# Tuning a minibinder against an RNA 2',3'-cyclic phosphodiesterase

Our target was this RNA 2',3'-cyclic phosphodiesterase sequence from the Parcubacteria group: MGKRIFLALPISRELKNEILSWERGFQNLPVRWLRGKNLHITLVPPWETDDSDKIVTLLNLKGATGIIELNFSRVTFGPNPREPRLIWAEGSTTPQLLKLKSALDVALGREPDPRPFKLHLTLARFRPENFHSCQSKTLNEAVAWRDTATSFVLMESHLLAGGADYEVLAEIPL

Our starting point was this 66-residue minibinder: MKNYNYTPEQRKILREIEELEEKLEELYEEMEEKNDFGPGSKLMQDFEIAEEQFYELIEYFFYHEN

The two are predicted to dock like this:
């Protein structure tokens, strides 16, 4: 039976705590906040595999990129501000992050997206009808969230009613 | 005017998004027809599962500058 997997950067406990603390100031928004354990930065979108051990073997990039610094500067509604579905943190994409993204695509035989990769961290998901109820509210909050990634993770996505559950299958050092 | 052609990977993701949108609409129509909403509904559970998959793809697709 196949697994639904994706690749991500984990976030530190310290950043997770900063985010959860920040979210307490916005509890009135009609959104579904992702659980802290599910917070992540997606590098490669989900796909199905029958052999996750083979995937881990392909991803042994030993020293290809080194550690990655992450900086988030703003929290907004997205992806389309006129019809948003998400709340996310936006940040700058560093050369090291682009190098990692490229190395993962090559290792997996993926065709590159010609659009530049853009650093995002999804905080909440919501249905369009819920946005209509908060349309008098804008979200454009400055933040200064910093983190350092020392690994990337192979995650399994368990699609469940009431919210997805993400499980780390492997952690691969940068 | 911006002249944009999607790559094969982008077309695949967009096709999956479109398929999920169709599935969500079908499930919602069935829930309405059967008045089958709320806790314990199998249709509602299936709808929510498909919705989570939809969010995963939408989030990834827009992780790129336009």
């Amino acid at each position: 039976m196949g697994k639904r997997i994706f690749l991500a950067l984990p976030i530190s406990r310290e950043l997770k705590n900063e985010i959860l603390s920040w979210e307490r100031g916005f509890q009135n928004l009609p959104v579904r906040w992702l659980r802290g354990k599910n917070l992540h930065i997606t590098l490669v979108p989900p796909w199905e595999t029958d052999d996750s051990d083979k995937i881990v073997t392909l991803l042994n990039l030993k020293g290809a990129t080194g550690i990655i610094e992450l900086n988030f500067s703003r929290v907004t509604f997205g992806p389309n501000p006129r019809e948003p579905r998400l709340i996310w943190a936006e940040g700058s994409t560093t050369p090291q992050l682009l190098k990692l993204k490229s190395a993962l695509d090559v290792a997996l035989g993926r065709e590159p997206d010609p659009r530049p990769f853009k650093l995002h961290l999804t905080l909440a998901r919501f249905r369009p009808e819920n946005f209509h109820s908060c349309q008098s509210k804008t979200l454009n909050e400055a933040v200064a969230w910093r983190d350092t990634a020392t690994s990337f993770v192979l995650m399994e996505s368990h699609l469940l009613a009431g919210g997805a559950d993400y499980e780390v299958l492997a952690e691969i050092p940068l | 005017m911006k002249n944009y052609n999607y790559t094969p990977e982008q077309r695949k993701i967009l096709r999956e998004i479109e398929e999920l949108e169709e599935k969500l609409e079908e499930l919602y129509e069935e829930m309405e027809e059967k008045n089958d909403f709320g806790p314990g509904s199998k249709l509602m559970q299936d709808f929510e599962i498909a919705e989570e998959q939809f969010y995963e793809l939408i989030e990834y697709f827009f992780y790129h500058e336009n």

The site combined a rim of target arginines, including Arg4, Arg32, Arg125 and Arg127, with target loops around Pro116 and Ala161. The binder met it mainly through its second helix and tail.

Every structure and change in binding here was computed, not measured. Each variant was built on, and compared with, the best design so far, which we'll call the template.

## Leucine in place of Phe61

The predicted effect of leucine here was weaker binding. The binder's Phe61, at the end of helix 2, had rested against the target's Arg115 and hydrogen-bonded to it through the backbone. The variant could not be placed reliably, but a flat ring may suit arginine better than a branched chain does.

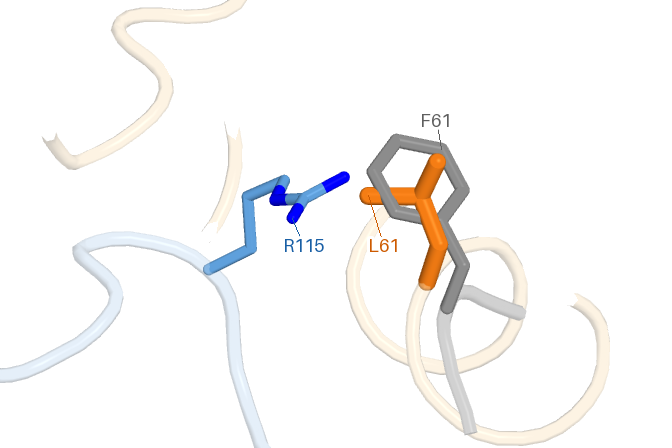
Leucine in place of Phe61 beside Arg115, with the old side chain gray, the new one orange and target residues blue. Only one of the repeated predictions is pictured each time, with dashes for its possible hydrogen bonds; the discussion ignores those that don't recur across predictions.

## Tyrosine in place of Glu51

The tyrosine variant's predicted grip was looser than before. Glu51, on helix 2, had formed a salt bridge with the target's Arg127. The new pose was uncertain, though losing that charge pair is a plausible cause.

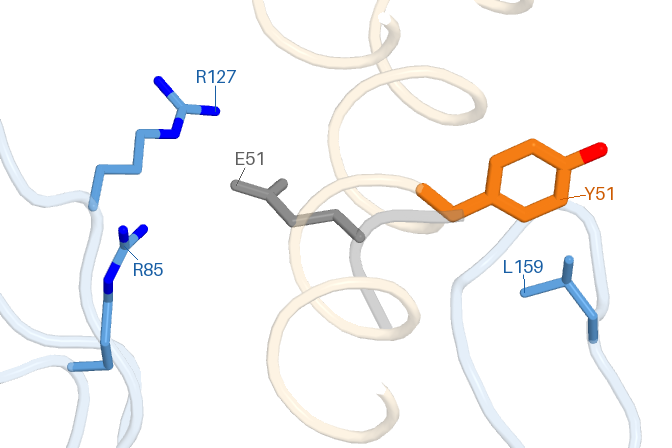
Tyrosine in place of Glu51, with the target's Arg85, Arg127 and Leu159.

## Asparagine in place of Glu59

Modelled binding with asparagine was preserved. Glu59, on helix 2, had lain against the target's Leu86 and Thr122 and paired with its Arg125. The shorter, neutral asparagine lost the salt bridge and only grazed the other two. A new bridge from the binder's Glu51 to the target's Arg32 may have compensated. We kept the template.

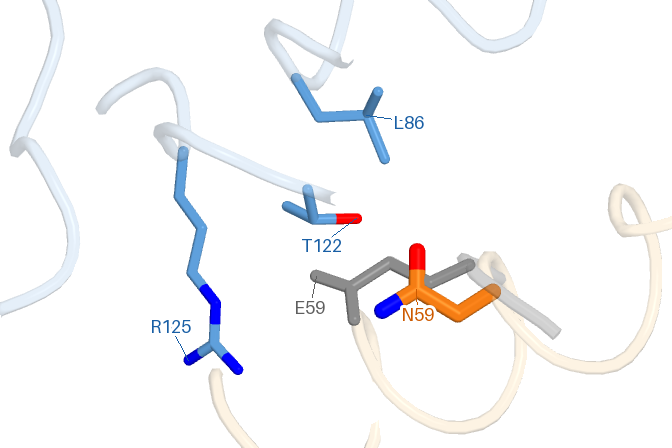
Asparagine in place of Glu59, with the target's Leu86, Thr122 and Arg125.

## Histidine in place of Glu59, tyrosine in place of Phe61

The computed effect of this pair was weaker binding. Histidine removed the charge facing the target's Arg125, while tyrosine added a hydroxyl to the ring beside its Arg115. With no dependable pose, we couldn't divide the blame.

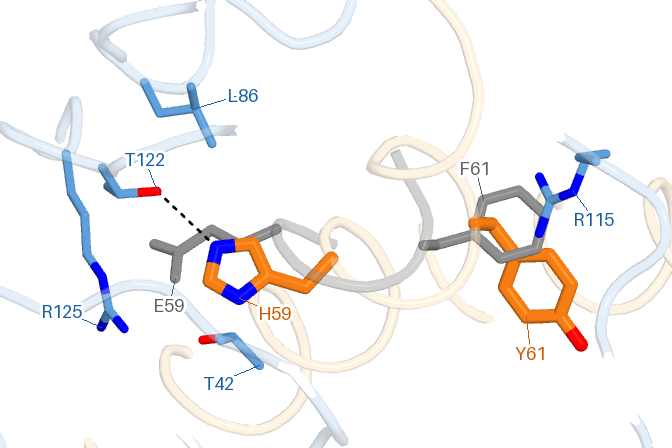
Histidine in place of Glu59 and tyrosine in place of Phe61, with the target's Leu86, Arg115 and Arg125.

## Phenylalanine in place of Glu52, glycine in place of Phe54

This variant's computed grip was looser than the template's. Glu52 had bridged the target's Arg32 and Arg125 and hydrogen-bonded to its Ala164 backbone, while Phe54 had leaned on its Arg85. The new arrangement was unclear. Phenylalanine cannot supply those polar bonds and glycine tends to destabilize helices, so either could have hurt.

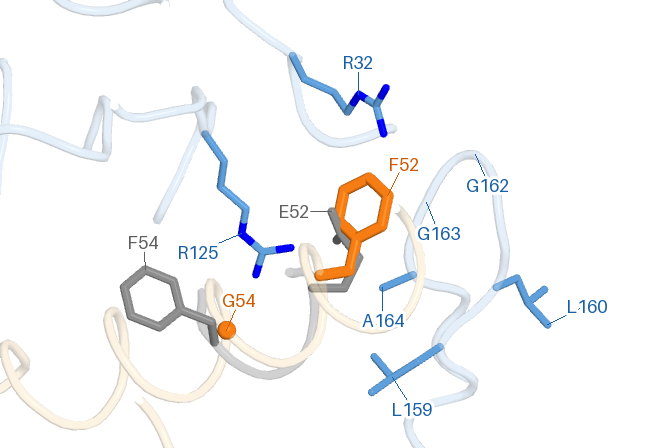
Phenylalanine in place of Glu52 and glycine in place of Phe54, with the target's Arg32, Arg125 and Ala164.

## Methionine in place of Ile49, phenylalanine in place of Glu59

Predicted binding with these mutations was severely impaired. Ile49, on helix 2, had nestled against the target's Leu159 and Leu160. Methionine kept that position greasy, whereas phenylalanine put a bulky ring where an acid had met the target's Arg125. No trustworthy pose emerged, and this variant alone couldn't separate the two.

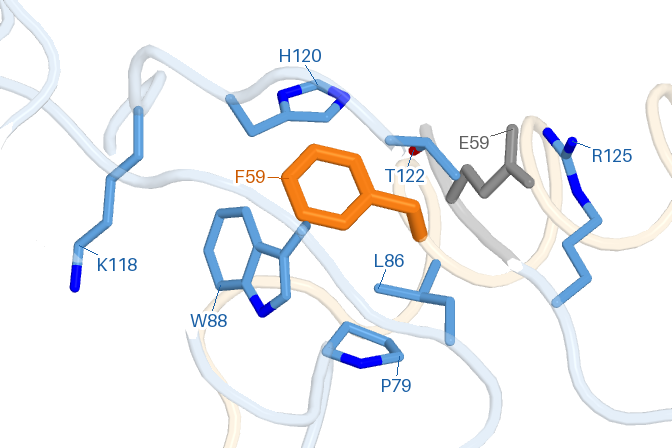
Phenylalanine in place of Glu59, with the target's Leu86, Trp88, Thr122 and Arg125.

## Asparagine in place of Glu59, glutamate in place of Tyr63

The expected effect here was weaker binding. Tyr63, in the tail, had sat among the target's Thr42, Trp88, Phe117 and His120 and hydrogen-bonded to its Thr122. Asparagine alone had been tolerated, so suspicion fell on glutamate. The pose was unresolved, but a charge may be unwelcome among those rings.

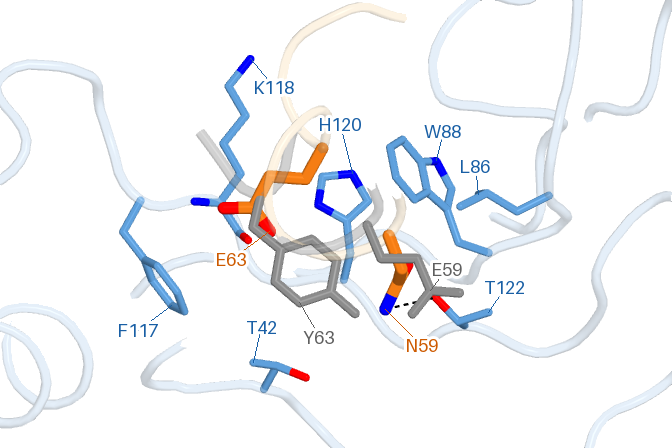
Glutamate in place of Tyr63 and asparagine in place of Glu59, with the target's Trp88, Phe117, His120 and Thr122.

## Tyrosine in place of Glu51, leucine in place of Glu52

This variant's expected grip was far looser than before, and its placement was uncertain. It lacked the acids that had paired with the target's Arg32, Arg125 and Arg127. Tyrosine alone had cost less, suggesting that leucine added to the damage.

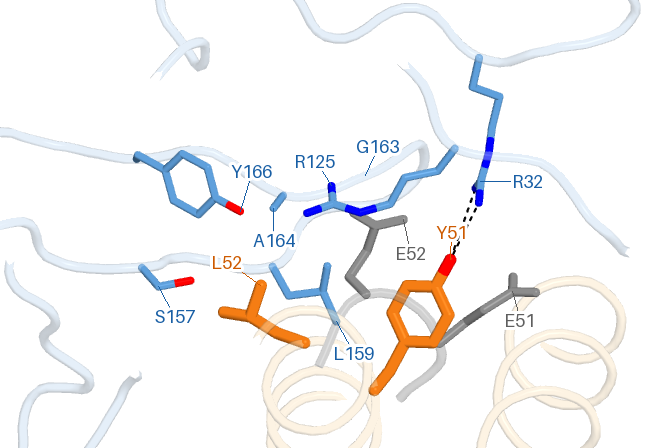
Leucine in place of Glu52 and tyrosine in place of Glu51, with the target's Arg32, Arg125 and Ala164.

## Glutamate in place of Gln10, lysine in place of Glu51

Computed binding under this pair was badly impaired. Gln10, on helix 1, had hydrogen-bonded to the target's Asp113, and Glu51 had paired with its Arg127. Each mutation could have turned attraction into repulsion, although neither was tested alone and the model gave no reliable pose.

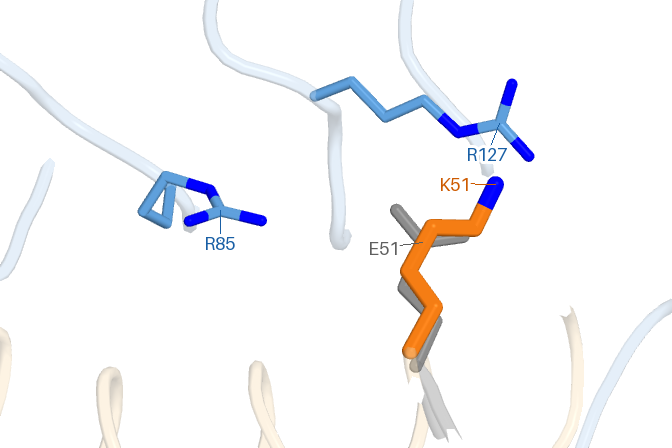
Lysine in place of Glu51 near the target's Arg85 and Arg127, with the variant laid onto the template's pose.

## Phenylalanine in place of Glu59

The predicted effect of this mutation alone was much weaker binding, enough to account for the earlier loss alongside methionine. The pose was again uncertain. Since asparagine had given up the bridge to the target's Arg125 harmlessly, the ring's bulk seemed a likelier culprit than the missing charge.

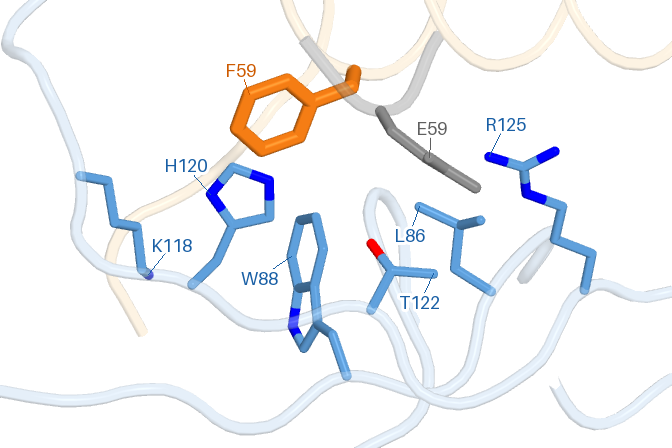
Phenylalanine in place of Glu59, with the target's Leu86, His120, Thr122 and Arg125.

## Phenylalanine in place of His64

This variant's predicted grip was tighter than before. His64, in the tail, had lain against the target's Asp113, Arg115, Pro116 and Phe117, hydrogen-bonding to Arg115. Phenylalanine gave up that bond, kept the packing and also reached the target's Lys101. Apparently this niche favored a nonpolar ring. The variant became our template.

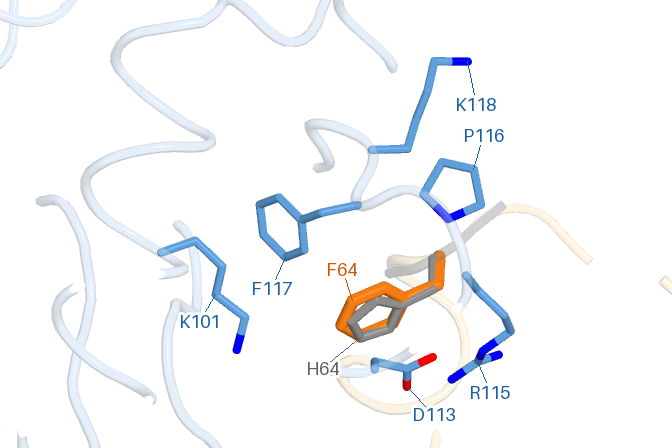
Phenylalanine in place of His64, with the target's Lys101, Arg115, Pro116 and Phe117.

## Leucine in place of Gln10

Modelled binding with leucine was improved. Glutamine had touched and hydrogen-bonded to the target's Asp113; leucine rested on its Arg115 instead. Nearby, the binder's Thr7 met the target's Glu111, while the binder's Glu9 lost its bridge to Arg110 and approached the like-charged Glu111. These mixed changes didn't clearly explain the gain, though an exposed hydrogen bond is often worth little. We carried leucine forward.

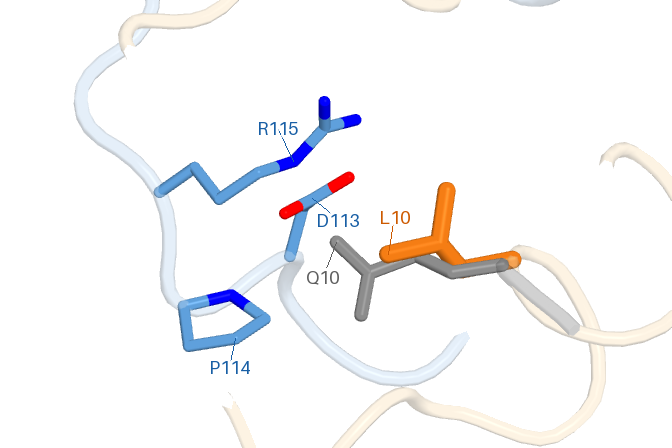
Leucine in place of Gln10, with the target's Asp113, Pro114 and Arg115.

## Phenylalanine in place of Tyr55, tyrosine in place of Phe62

The modelled effect of these swaps was neither stronger nor weaker binding. Tyr55, on helix 2, had touched the target's Arg125 and hydrogen-bonded to the backbone of its Phe126 and Arg127. Phenylalanine traded those bonds for broader packing on the target's Arg85, Leu86, Arg125 and Phe126. At position 62, tyrosine kept the target's Pro79 but lost its Trp88. Gains and losses may have cancelled, and the template stayed.

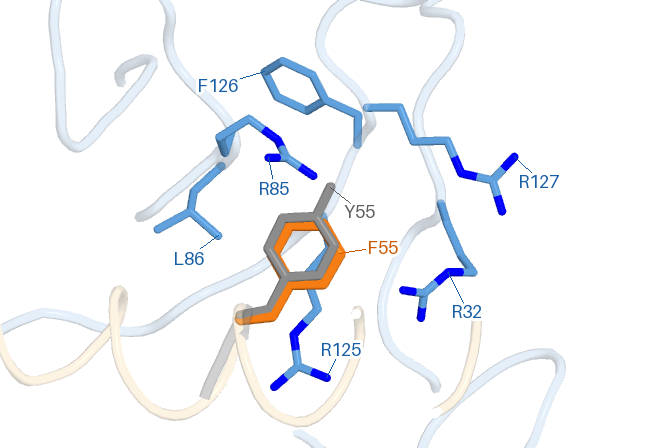
Phenylalanine in place of Tyr55, with the target's Arg85, Leu86, Arg125 and Phe126.

## Phenylalanine in place of Tyr55, alanine in place of Tyr63

This variant's computed grip was tighter than the template's. Phe55 made the same broader contacts, and again the binder's Glu51 and Ile58 engaged the target's Arg85. Alanine surrendered tyrosine's contacts with the target's Thr42, Trp88, Phe117 and Thr122, keeping only His120 and a backbone hydrogen bond with Lys118.

So the large ring was dispensable here. Perhaps removing it let the helix settle, but neither mutation was tested alone. Both entered the template.

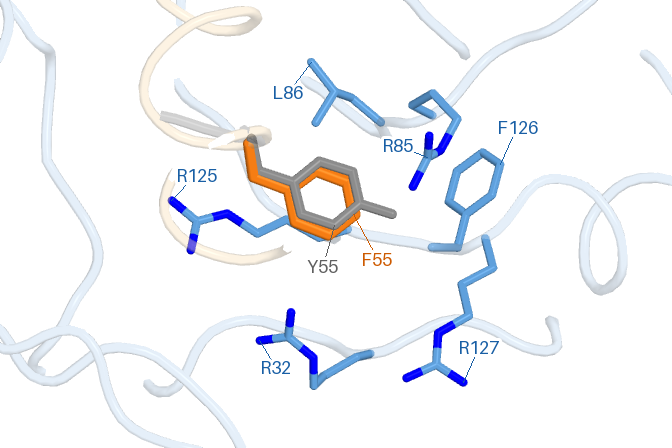
Phenylalanine in place of Tyr55, with the target's Arg85, Leu86, Phe126 and Arg127.

## Valine in place of Gln45

Predicted binding with valine was preserved. Both side chains, early in helix 2, touched the target's Ala161, suggesting little preference for polarity there. We kept glutamine.

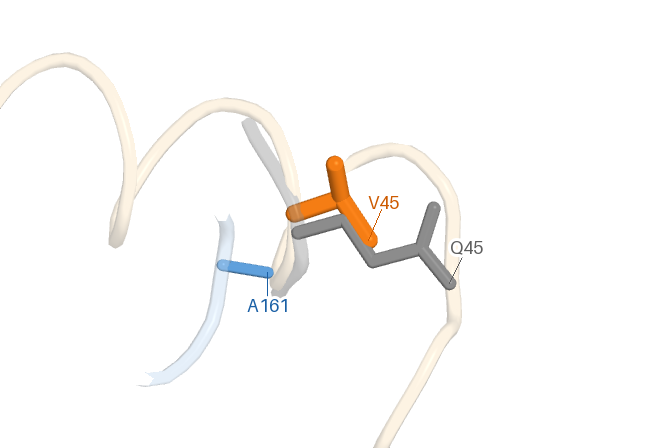
Valine in place of Gln45, with the target's Ala161.

## Aspartate in place of Glu65

The computed effect of shortening this tail acid was no real change in binding. Aspartate retained the backbone hydrogen bond to the target's Pro116 and the packing on its Pro116 and Lys118. It added a salt bridge to that lysine, perhaps too exposed to matter. Glutamate stayed.

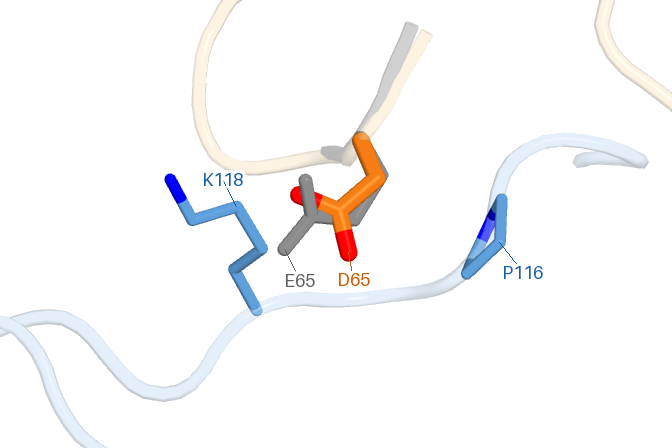
Aspartate in place of Glu65, with the target's Pro116 and Lys118.

## Asparagine in place of Glu9

This variant's modelled grip was no tighter or looser than before. Glu9, on helix 1, had touched the target's Arg110 while sitting near its like-charged Glu111. Asparagine only brushed either, so relief from repulsion may have offset lost packing. The template was unchanged.

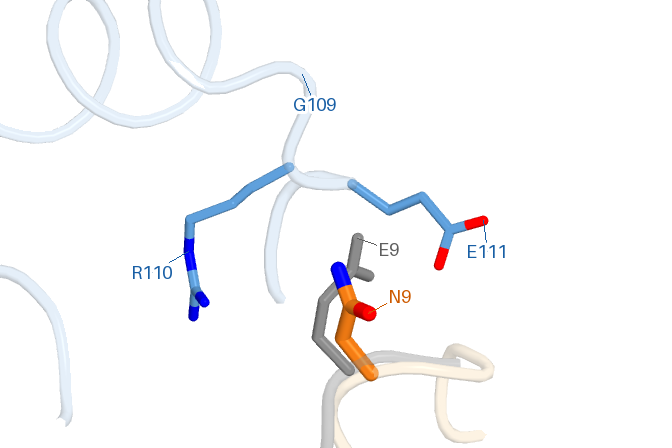
Asparagine in place of Glu9, with the target's Gly109, Arg110 and Glu111.

## Glutamate in place of Gln53

Expected binding with glutamate was preserved. Like glutamine, it lay against the target's Arg4 and Leu159, and it added a salt bridge to Arg4. The binder's Glu56 already paired with that arginine, which may have limited the benefit. We didn't adopt it.

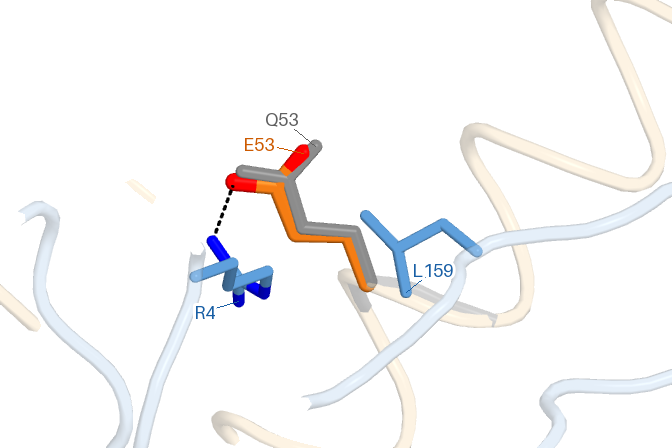
Glutamate in place of Gln53, with the target's Arg4 and Leu159.

## Arginine in place of Met44

The predicted effect of arginine was neither stronger nor weaker binding. Met44, on helix 2, had only skimmed the target's Arg127, and arginine made no lasting contact. The position seemed peripheral, and methionine remained.

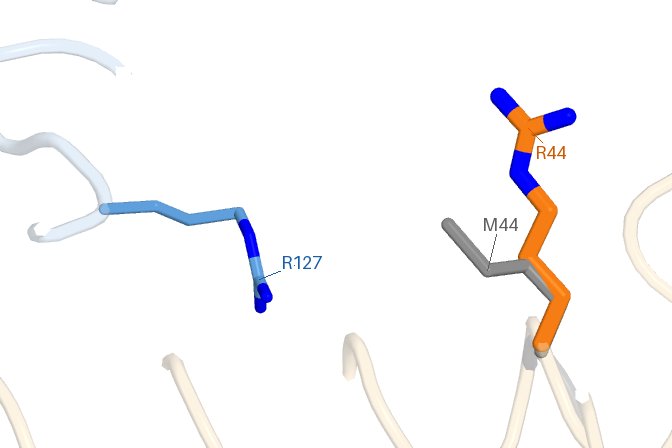
Arginine in place of Met44, with the target's Arg127.

## What this target wanted

Our best design carried Leu10, Phe55, Ala63 and Phe64: MKNYNYTPELRKILREIEELEEKLEELYEEMEEKNDFGPGSKLMQDFEIAEEQFFELIEYFFAFEN

Its interface was modelled with confidence, and its predicted binding was far stronger than at the start.

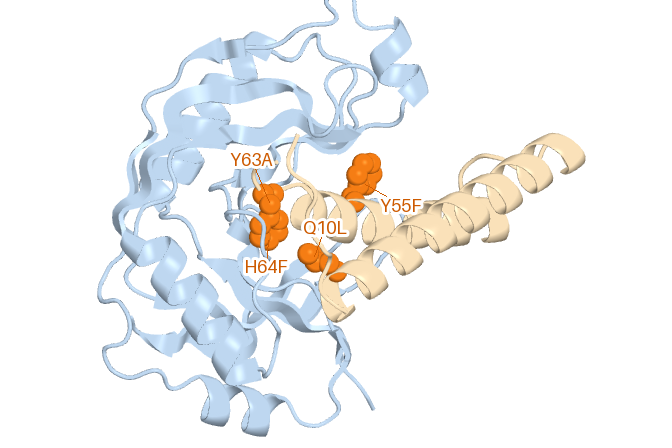
The final complex, with the target pale blue, the binder pale orange and side chains that differ from the start as orange spheres.

The predictions favored an acidic helix facing the target's arginines. The binder's Glu51 paired with Arg85 and Arg127, and its Glu52 with Arg32 and Arg125; every variant replacing either did worse. Its Glu56, never mutated, bonded to the target's Arg4, Ser157 and Tyr166. Binder position 59 accepted glutamate or the smaller asparagine.

They also favored nonpolar side chains around that polar core: Leu10, Phe61 and Phe64 by the target loop from Asp113 to Phe117, and Phe55 against the target's Leu86 and Phe126, in combination with a small Ala63. The binder's tail held the target's Pro116 and Lys118 through backbone hydrogen bonds. Binder positions 9, 44, 45, 53 and 65 tolerated the mutations tried, and extra salt bridges at 53 and 65 brought no predicted gain.

What the predictions argued against was stripping the acids from binder positions 51 and 52, putting a bulky ring at 59 or leucine at 61, and probably placing a negative charge at 63.